Scientist: The site on this DUF1232 domain-containing protein from Bacillales is mostly helical, with oily side chains lying among charged and polar ones. How does a minibinder cover the first kind while satisfying the second?

The target sequence is MADWKTTYTHFLKQAKEDIRDREQLGDLLVQGERALAKVTVDVASNEISNIEREEELTLYFQMKQMLNMLRALYNEQFEMQADKQEELVAAILYFVSPFDAIPDDVPLGLFDDAQVIDYVHEQLASDIDRFHNDM

The starting binder, 83 residues long, is MKLIFESDNFIVEIDFREDYNNLYLTMRRKDGGKIKFAPFEPGEPEKEEEDPEEIKKRVFEEFEEIIELLKAAGFELKEEEEQ

In silico complex, binder last:
């Protein structure tokens, strides 16, 4: 059972439109950086366990990586196949979207950022390796 | 410069490459799992500025921010190497 996959499919559809619109991609970069800043506040908080803090830090680094890749795409300094660009953008949309931004006709799934990010990391593994080597 | 940070469950290695104005970071679980990361932003100008000193400054500020985040998450610096 993969409740996050229904919600992810919604963002994948949105990503197909967004990769054609530089203004939308620029807005997403801004939203992503703001969302990362919120994660840093959570990591610095003493209100969560050390295990939870490590998991948040893992999410932070993975999302920072994805935002760096999106910024490189936006600045035309890195290339990816369109379907891989859609996966990258969908993962970031999933991460930055608040619960109330999901349309009413999309079933309310669990927001499991870690599962979505792990999935996308696997789909983008070769692109991630290439980004490491080229940049 | 290479730093190694350690927590109960994780090891984080940061390689600050001054020659390329970039950061390389890997994070791995001590039980053998591995998490790969791309380099942090390579110091490109956002406003078409090409001042190398501003790029270096921005990359170094990100490096310092990551160190503070690791410390806040309970990691301890275990090794420091100049390269």

Colleague: Every structure and outcome here is computed, and none is measured. The starting design, our baseline, sets a helix and several strands against the target's Leu57 and Phe61. Nearby, binder Ser7 and Asn9 hydrogen-bond to target Glu54, and binder Glu62 pairs with target Lys64.

Scientist: I need a binder at least as good as the baseline. Does L70F clear that bar?

Colleague: No, it is predicted to fall short. Leu70, on the binder's helix, rests against target Leu57, and with phenylalanine there is no reliable placement for the binder. The ring is still hydrophobic, but may be too bulky for the space.

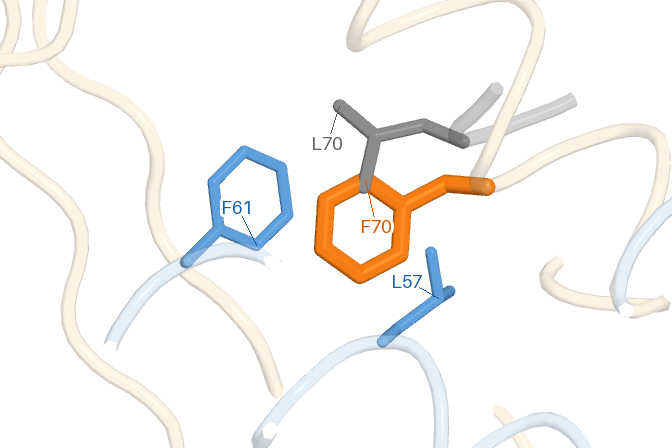
The L70F swap near target Leu57 and Phe61, with the old side chain gray, the new one orange and target residues blue. Dashes in these pictures mark polar contacts in a single prediction; the text counts only contacts that most of the models share.

Scientist: What's L69V likely to do to binding?

Colleague: Likely diminish it. From the same helix, Leu69 reaches target Thr40, Val43, Leu57 and Tyr60. Valine keeps only Tyr60, and the binder also loosens its hold around target His132. The shorter side chain probably cannot span this patch.

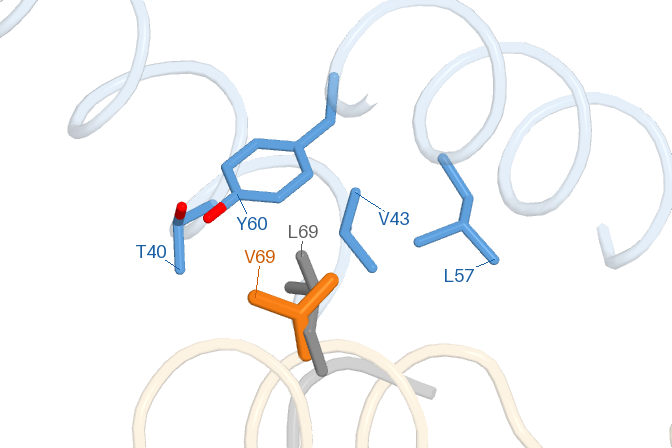
L69V with target Thr40, Val43, Leu57 and Tyr60.

Scientist: Before I put L25S+I35L on the order sheet, does it hurt binding?

Colleague: Yes, predicted binding suffers badly. In the baseline, Leu25 on the binder's third strand lies against target Phe61, and Ile35 in a loop meets target Gln62. The variant has no dependable docked structure. Serine would take away hydrophobic cover from Phe61, but this trial cannot separate the swaps.

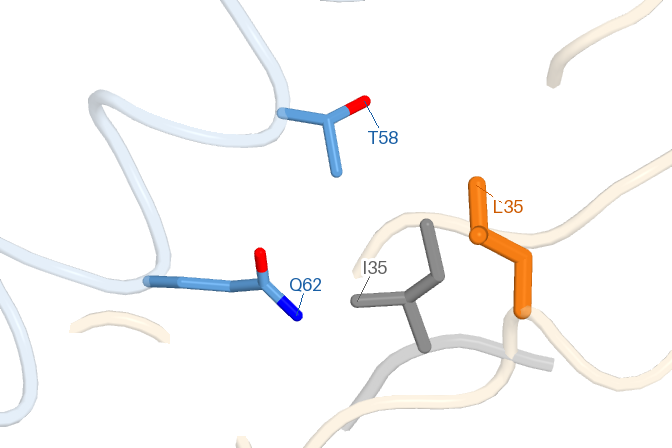
I35L laid onto the earlier design's pose, beside target Thr58 and Gln62.

Scientist: Describe the binding consequence of F40E.

Colleague: Decline, as modelled. Phe40, on the fourth strand, sits against target Phe61 and Lys64. Glutamate could in principle pair with that lysine, yet the binding arrangement becomes uncertain. I infer that a charge is a poor replacement for the ring's broad nonpolar surface.

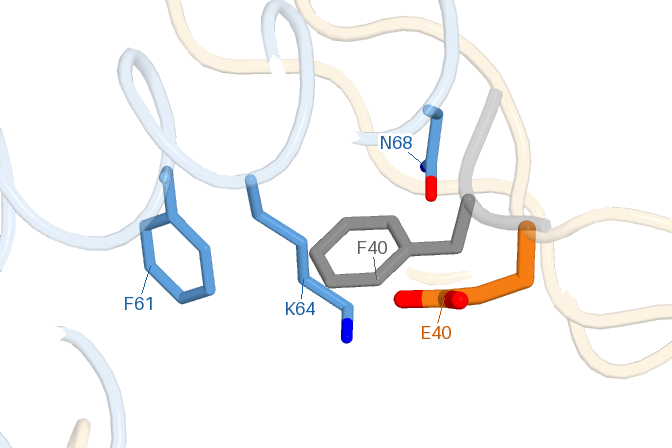
F40E with target Phe61, Lys64 and Asn68.

Scientist: Is L25V at least as good as the baseline?

Colleague: Yes, it is predicted to roughly match it. Valine still reaches target Phe61, although binder Ala38 slips off target His132. A smaller aliphatic side chain seems sufficient here. With no gain, the baseline keeps leucine.

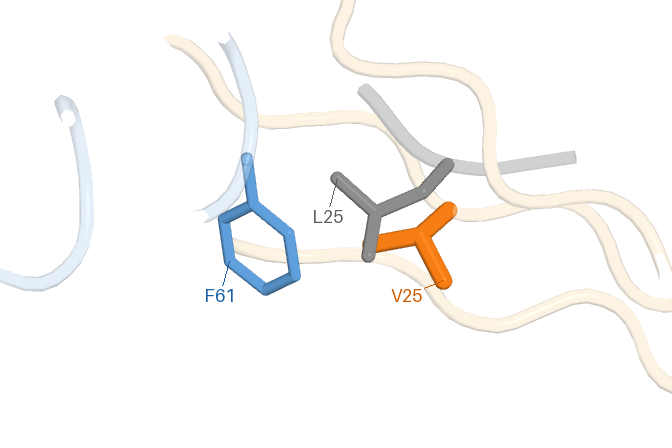
L25V beside target Phe61.

Scientist: What should I expect from P42Y+L69M?

Colleague: Likely little change in binding. Methionine, long and flexible, covers the same target patch as Leu69. In the binder's loop, Pro42 touches target Met135, whereas tyrosine turns to target Lys64. Binder Lys36 gains contacts with target Thr58 and Gln62, while others around target His132 disappear. Gains and losses may cancel, and neither swap is kept.

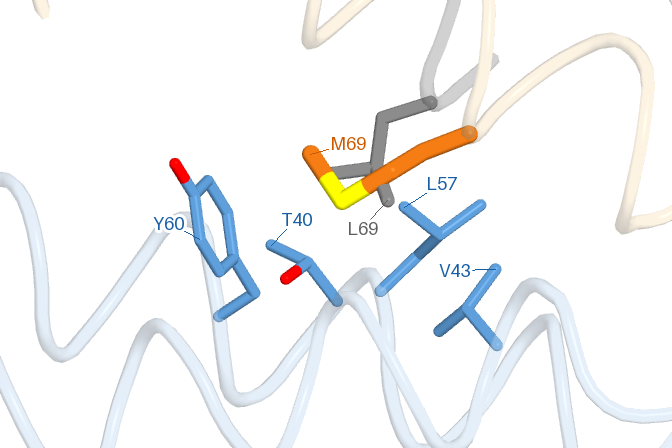
L69M with target Thr40, Val43, Leu57 and Tyr60.

Scientist: Would L70W+F75R hurt binding?

Colleague: Yes, severely, by the prediction. Binder Leu70 and the loop residue Phe75 both lean on target Leu57, and the variant cannot be placed with confidence. Tryptophan may crowd the spot, as phenylalanine seemed to, and arginine brings charge to a nonpolar contact. Either or both could be responsible.

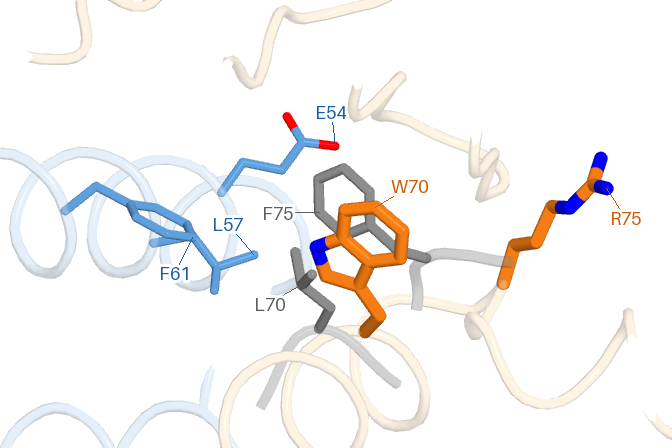
L70W+F75R with target Glu54, Leu57 and Phe61.

Scientist: A verdict on the effect of D8V?

Colleague: Neutral, as computed. Asp8, in a binder loop, only grazes target Glu54. With valine, the backbone hydrogen-bonds to that glutamate, while binder Phe37 loses its backbone bond to target His132. Removing one acid from beside another sounds helpful, but shows no net benefit, so Asp8 stays.

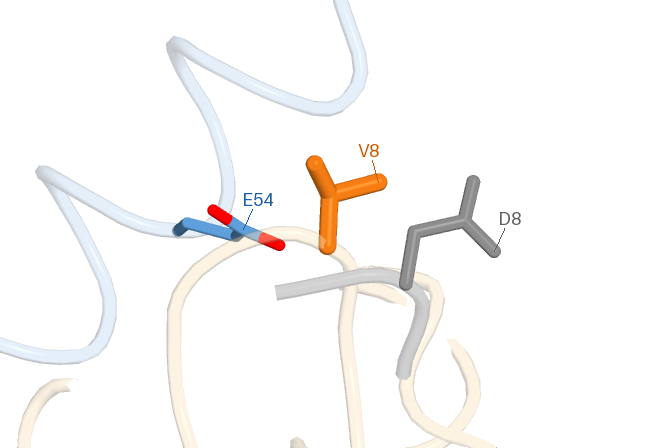
D8V beside target Glu54.

Scientist: Does A38T hold up against the baseline?

Colleague: Yes, it is predicted to be about level. Ala38, on the fourth strand, nestles against target Gln65, Phe131 and His132, with a backbone hydrogen bond to His132. Threonine merely brushes Gln65, and binder Tyr24 picks up His132. The alanine's contacts appear dispensable, but the baseline stands.

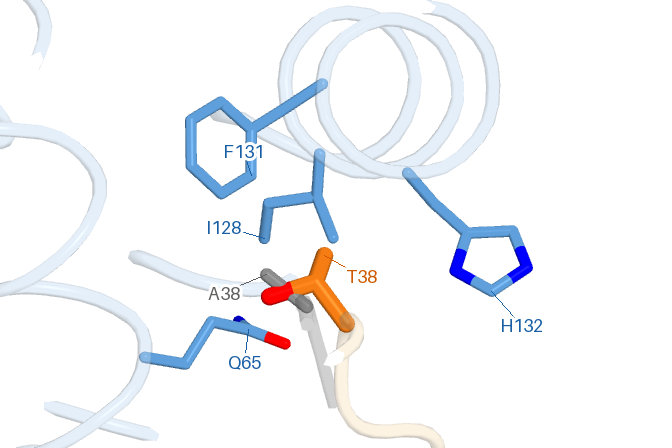
A38T with target Gln65, Ile128, Phe131 and His132.

Scientist: What is Y24F+A73L likely to do?

Colleague: Likely weaken binding a great deal. Binder Tyr24 lies at the fringe, near target His132 and Met135, while Ala73 on the binder's helix sits against target Arg53. No trustworthy complex emerges for the variant. Leucine may not fit where alanine does, though the lost tyrosine hydroxyl could also matter.

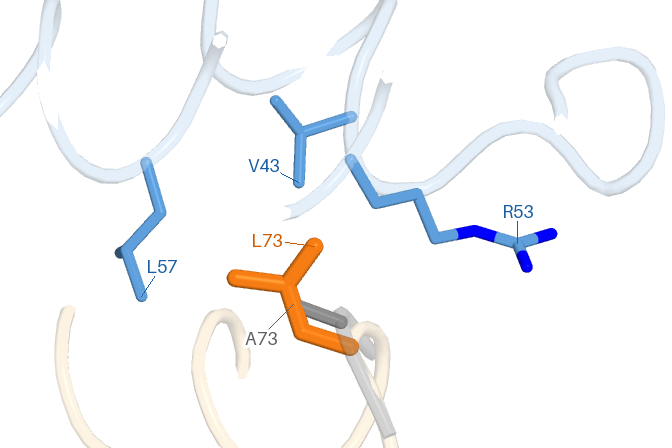
A73L with target Val43, Arg53 and Leu57.

Scientist: If I order L25E+A38E, am I harming binding?

Colleague: Yes, the predicted loss is large. Leu25's contact with target Phe61 and Ala38's around target His132 give way to an unresolved arrangement. Burying a carboxylate against an aromatic ring is usually costly, and the other glutamate might be repelled by target Asp129. Their separate effects are unknown.

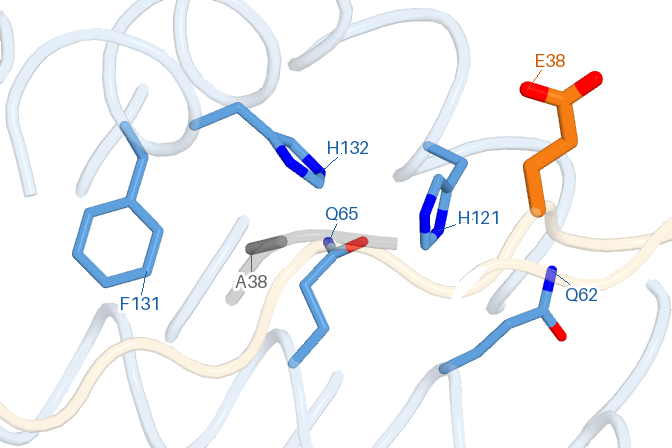
A38E laid onto the earlier design's pose, with target Gln62, Gln65, His121, Phe131 and His132.

Scientist: And L25Y?

Colleague: Decline, according to the prediction. Tyrosine might be expected to stack on target Phe61, but the binder no longer settles convincingly. Since leucine and valine both suit this position, the ring's bulk or its hydroxyl is the probable difficulty.

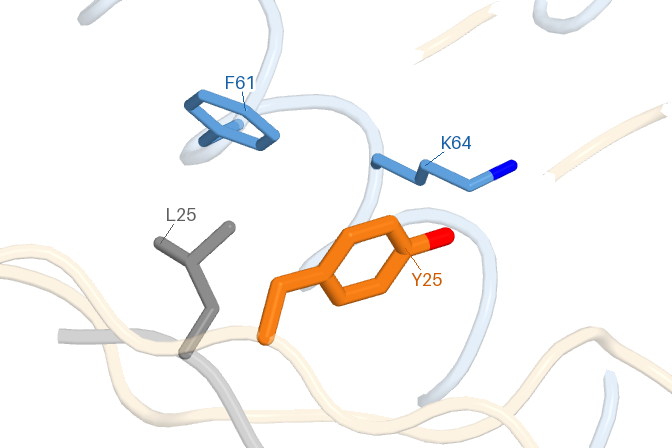
L25Y with target Phe61 and Lys64.

Scientist: Does M27Q meet the bar?

Colleague: Yes, and it is predicted to surpass it. Met27, on the third strand, touches target Thr58 and Phe61. Glutamine gives up Phe61 but stays against Thr58 and hydrogen-bonds to it, while binder Ala73 gains target Leu57. An amide of similar length plausibly suits the threonine's hydroxyl better. M27Q enters the baseline.

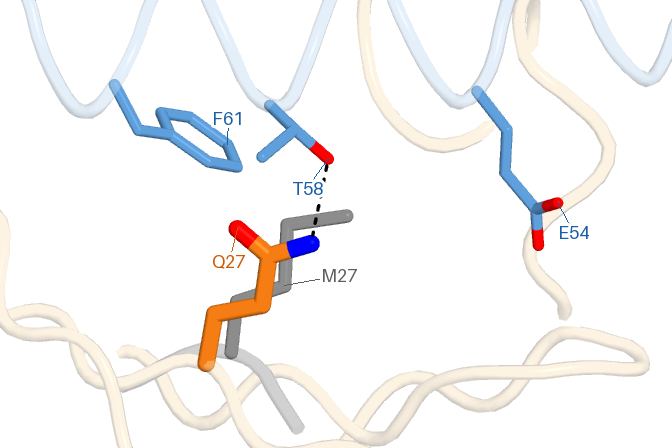
M27Q with target Glu54, Thr58 and Phe61.

Scientist: What would A38K+P39L do to binding on top of that?

Colleague: Likely enhance it. In this baseline, Ala38 hardly reaches target Gln65, while lysine forms a salt bridge with target Asp129 and lies against His132. Pro39 touches target Gln65 and makes a backbone hydrogen bond to Asn68, whereas leucine rests on the target's Lys64 and Gln65. Binder Phe40 and Glu41 gain hydrogen bonds to Gln65 and Asn68, respectively. The charge pair and the resettled strand may both contribute, and the swaps are carried forward together.

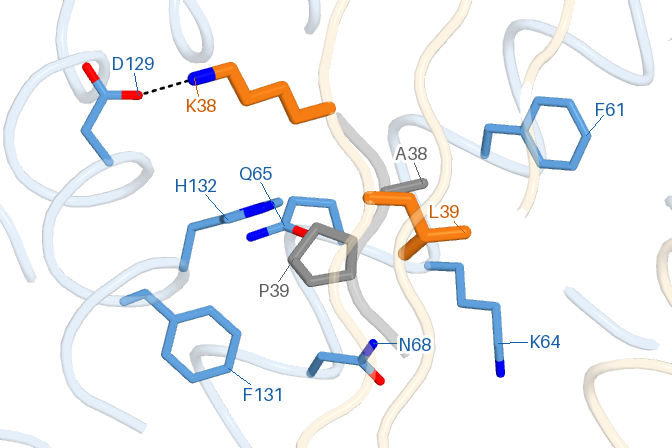
A38K+P39L with target Phe61, Lys64, Gln65, Asn68, Asp129, Phe131 and His132.

Scientist: Before ordering N9R, should I worry that it hurts binding?

Colleague: No, it is predicted to help. Asn9, in a binder loop, hydrogen-bonds to target Glu54. Arginine forms salt bridges with the target's Glu54 and Glu55 and hydrogen-bonds to the backbone of its Ile51. A long, positive side chain seems well matched to this acidic patch. Elsewhere, binder Leu39 gains target Phe61, and binder Phe75 leaves target Leu57. N9R joins the baseline.

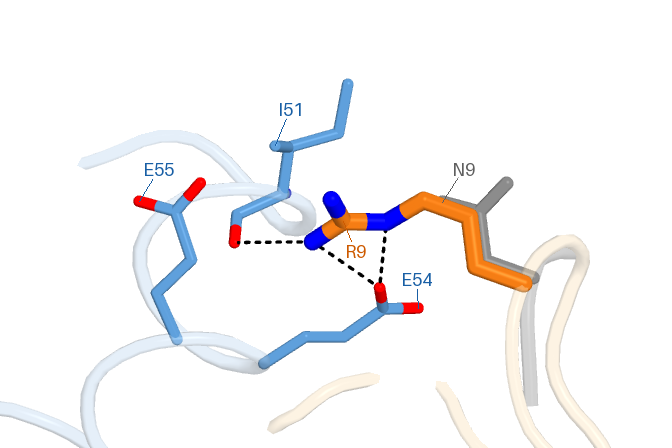
N9R with target Ile51, Glu54 and Glu55.

Scientist: Give me a verdict on F10V.

Colleague: Decline, in the modelled binding. Phe10, on the second strand, lies along target Glu54, which valine scarcely reaches. The binder shifts, its Lys38 loses the salt bridge with target Asp129, and its Phe37 trades target Thr58 and His121 for Phe61. The large ring may help position the whole binder, so it stays.

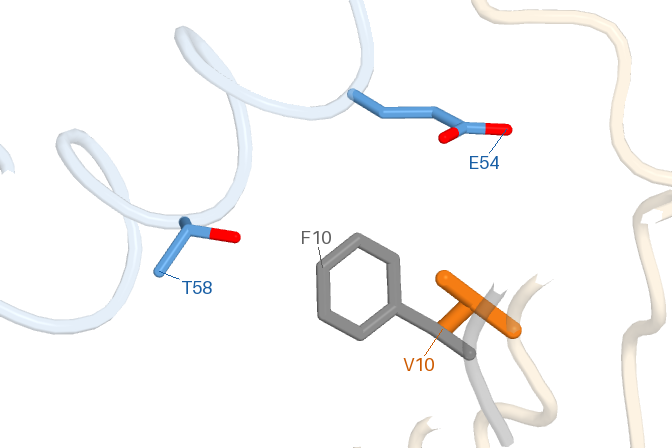
F10V with target Glu54 and Thr58.

Scientist: Which design comes out best overall?

Colleague: The one carrying N9R+M27Q+A38K+P39L. It is predicted to bind far better than the start, with a confidently modelled interface.

Its sequence is MKLIFESDRFIVEIDFREDYNNLYLTQRRKDGGKIKFKLFEPGEPEKEEEDPEEIKKRVFEEFEEIIELLKAAGFELKEEEEQ

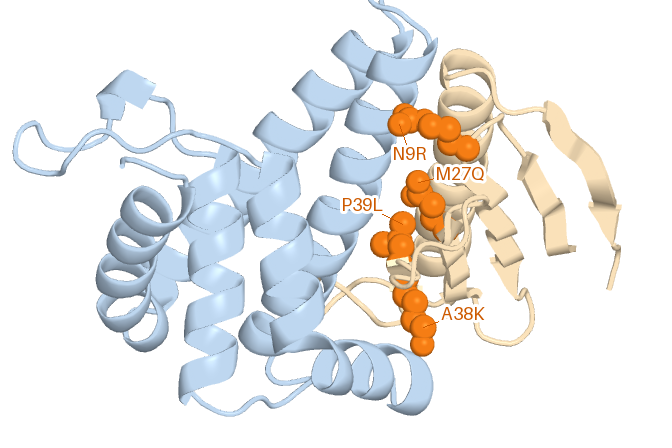
The whole final complex, with the target pale blue, the binder pale orange and side chains that differ from the start as orange spheres.

Scientist: So what does this target want from a binder?

Colleague: The predictions favor a closely fitted hydrophobic center with polar partners around it. Over the target's Leu57, Phe61 and their neighbors, the binder does well with a modest aliphatic residue at 25, a long one at 69, and leucine at 70. Phenylalanine suits binder positions 10 and 40, with Phe40 ending up against target Phe131, His132 and Met135.

Around that center, they favor arginine at 9 for target Glu54 and Glu55, glutamine at 27 for target Thr58, and, as a pair, Lys38 for target Asp129 with Leu39 beside it.

They disfavor aromatic rings at 25 and 70, shortening 10 or 69 to valine, and glutamate at 40. Serine or glutamate at 25, leucine at 73 and arginine at 75 also look risky, though each appears only alongside another swap.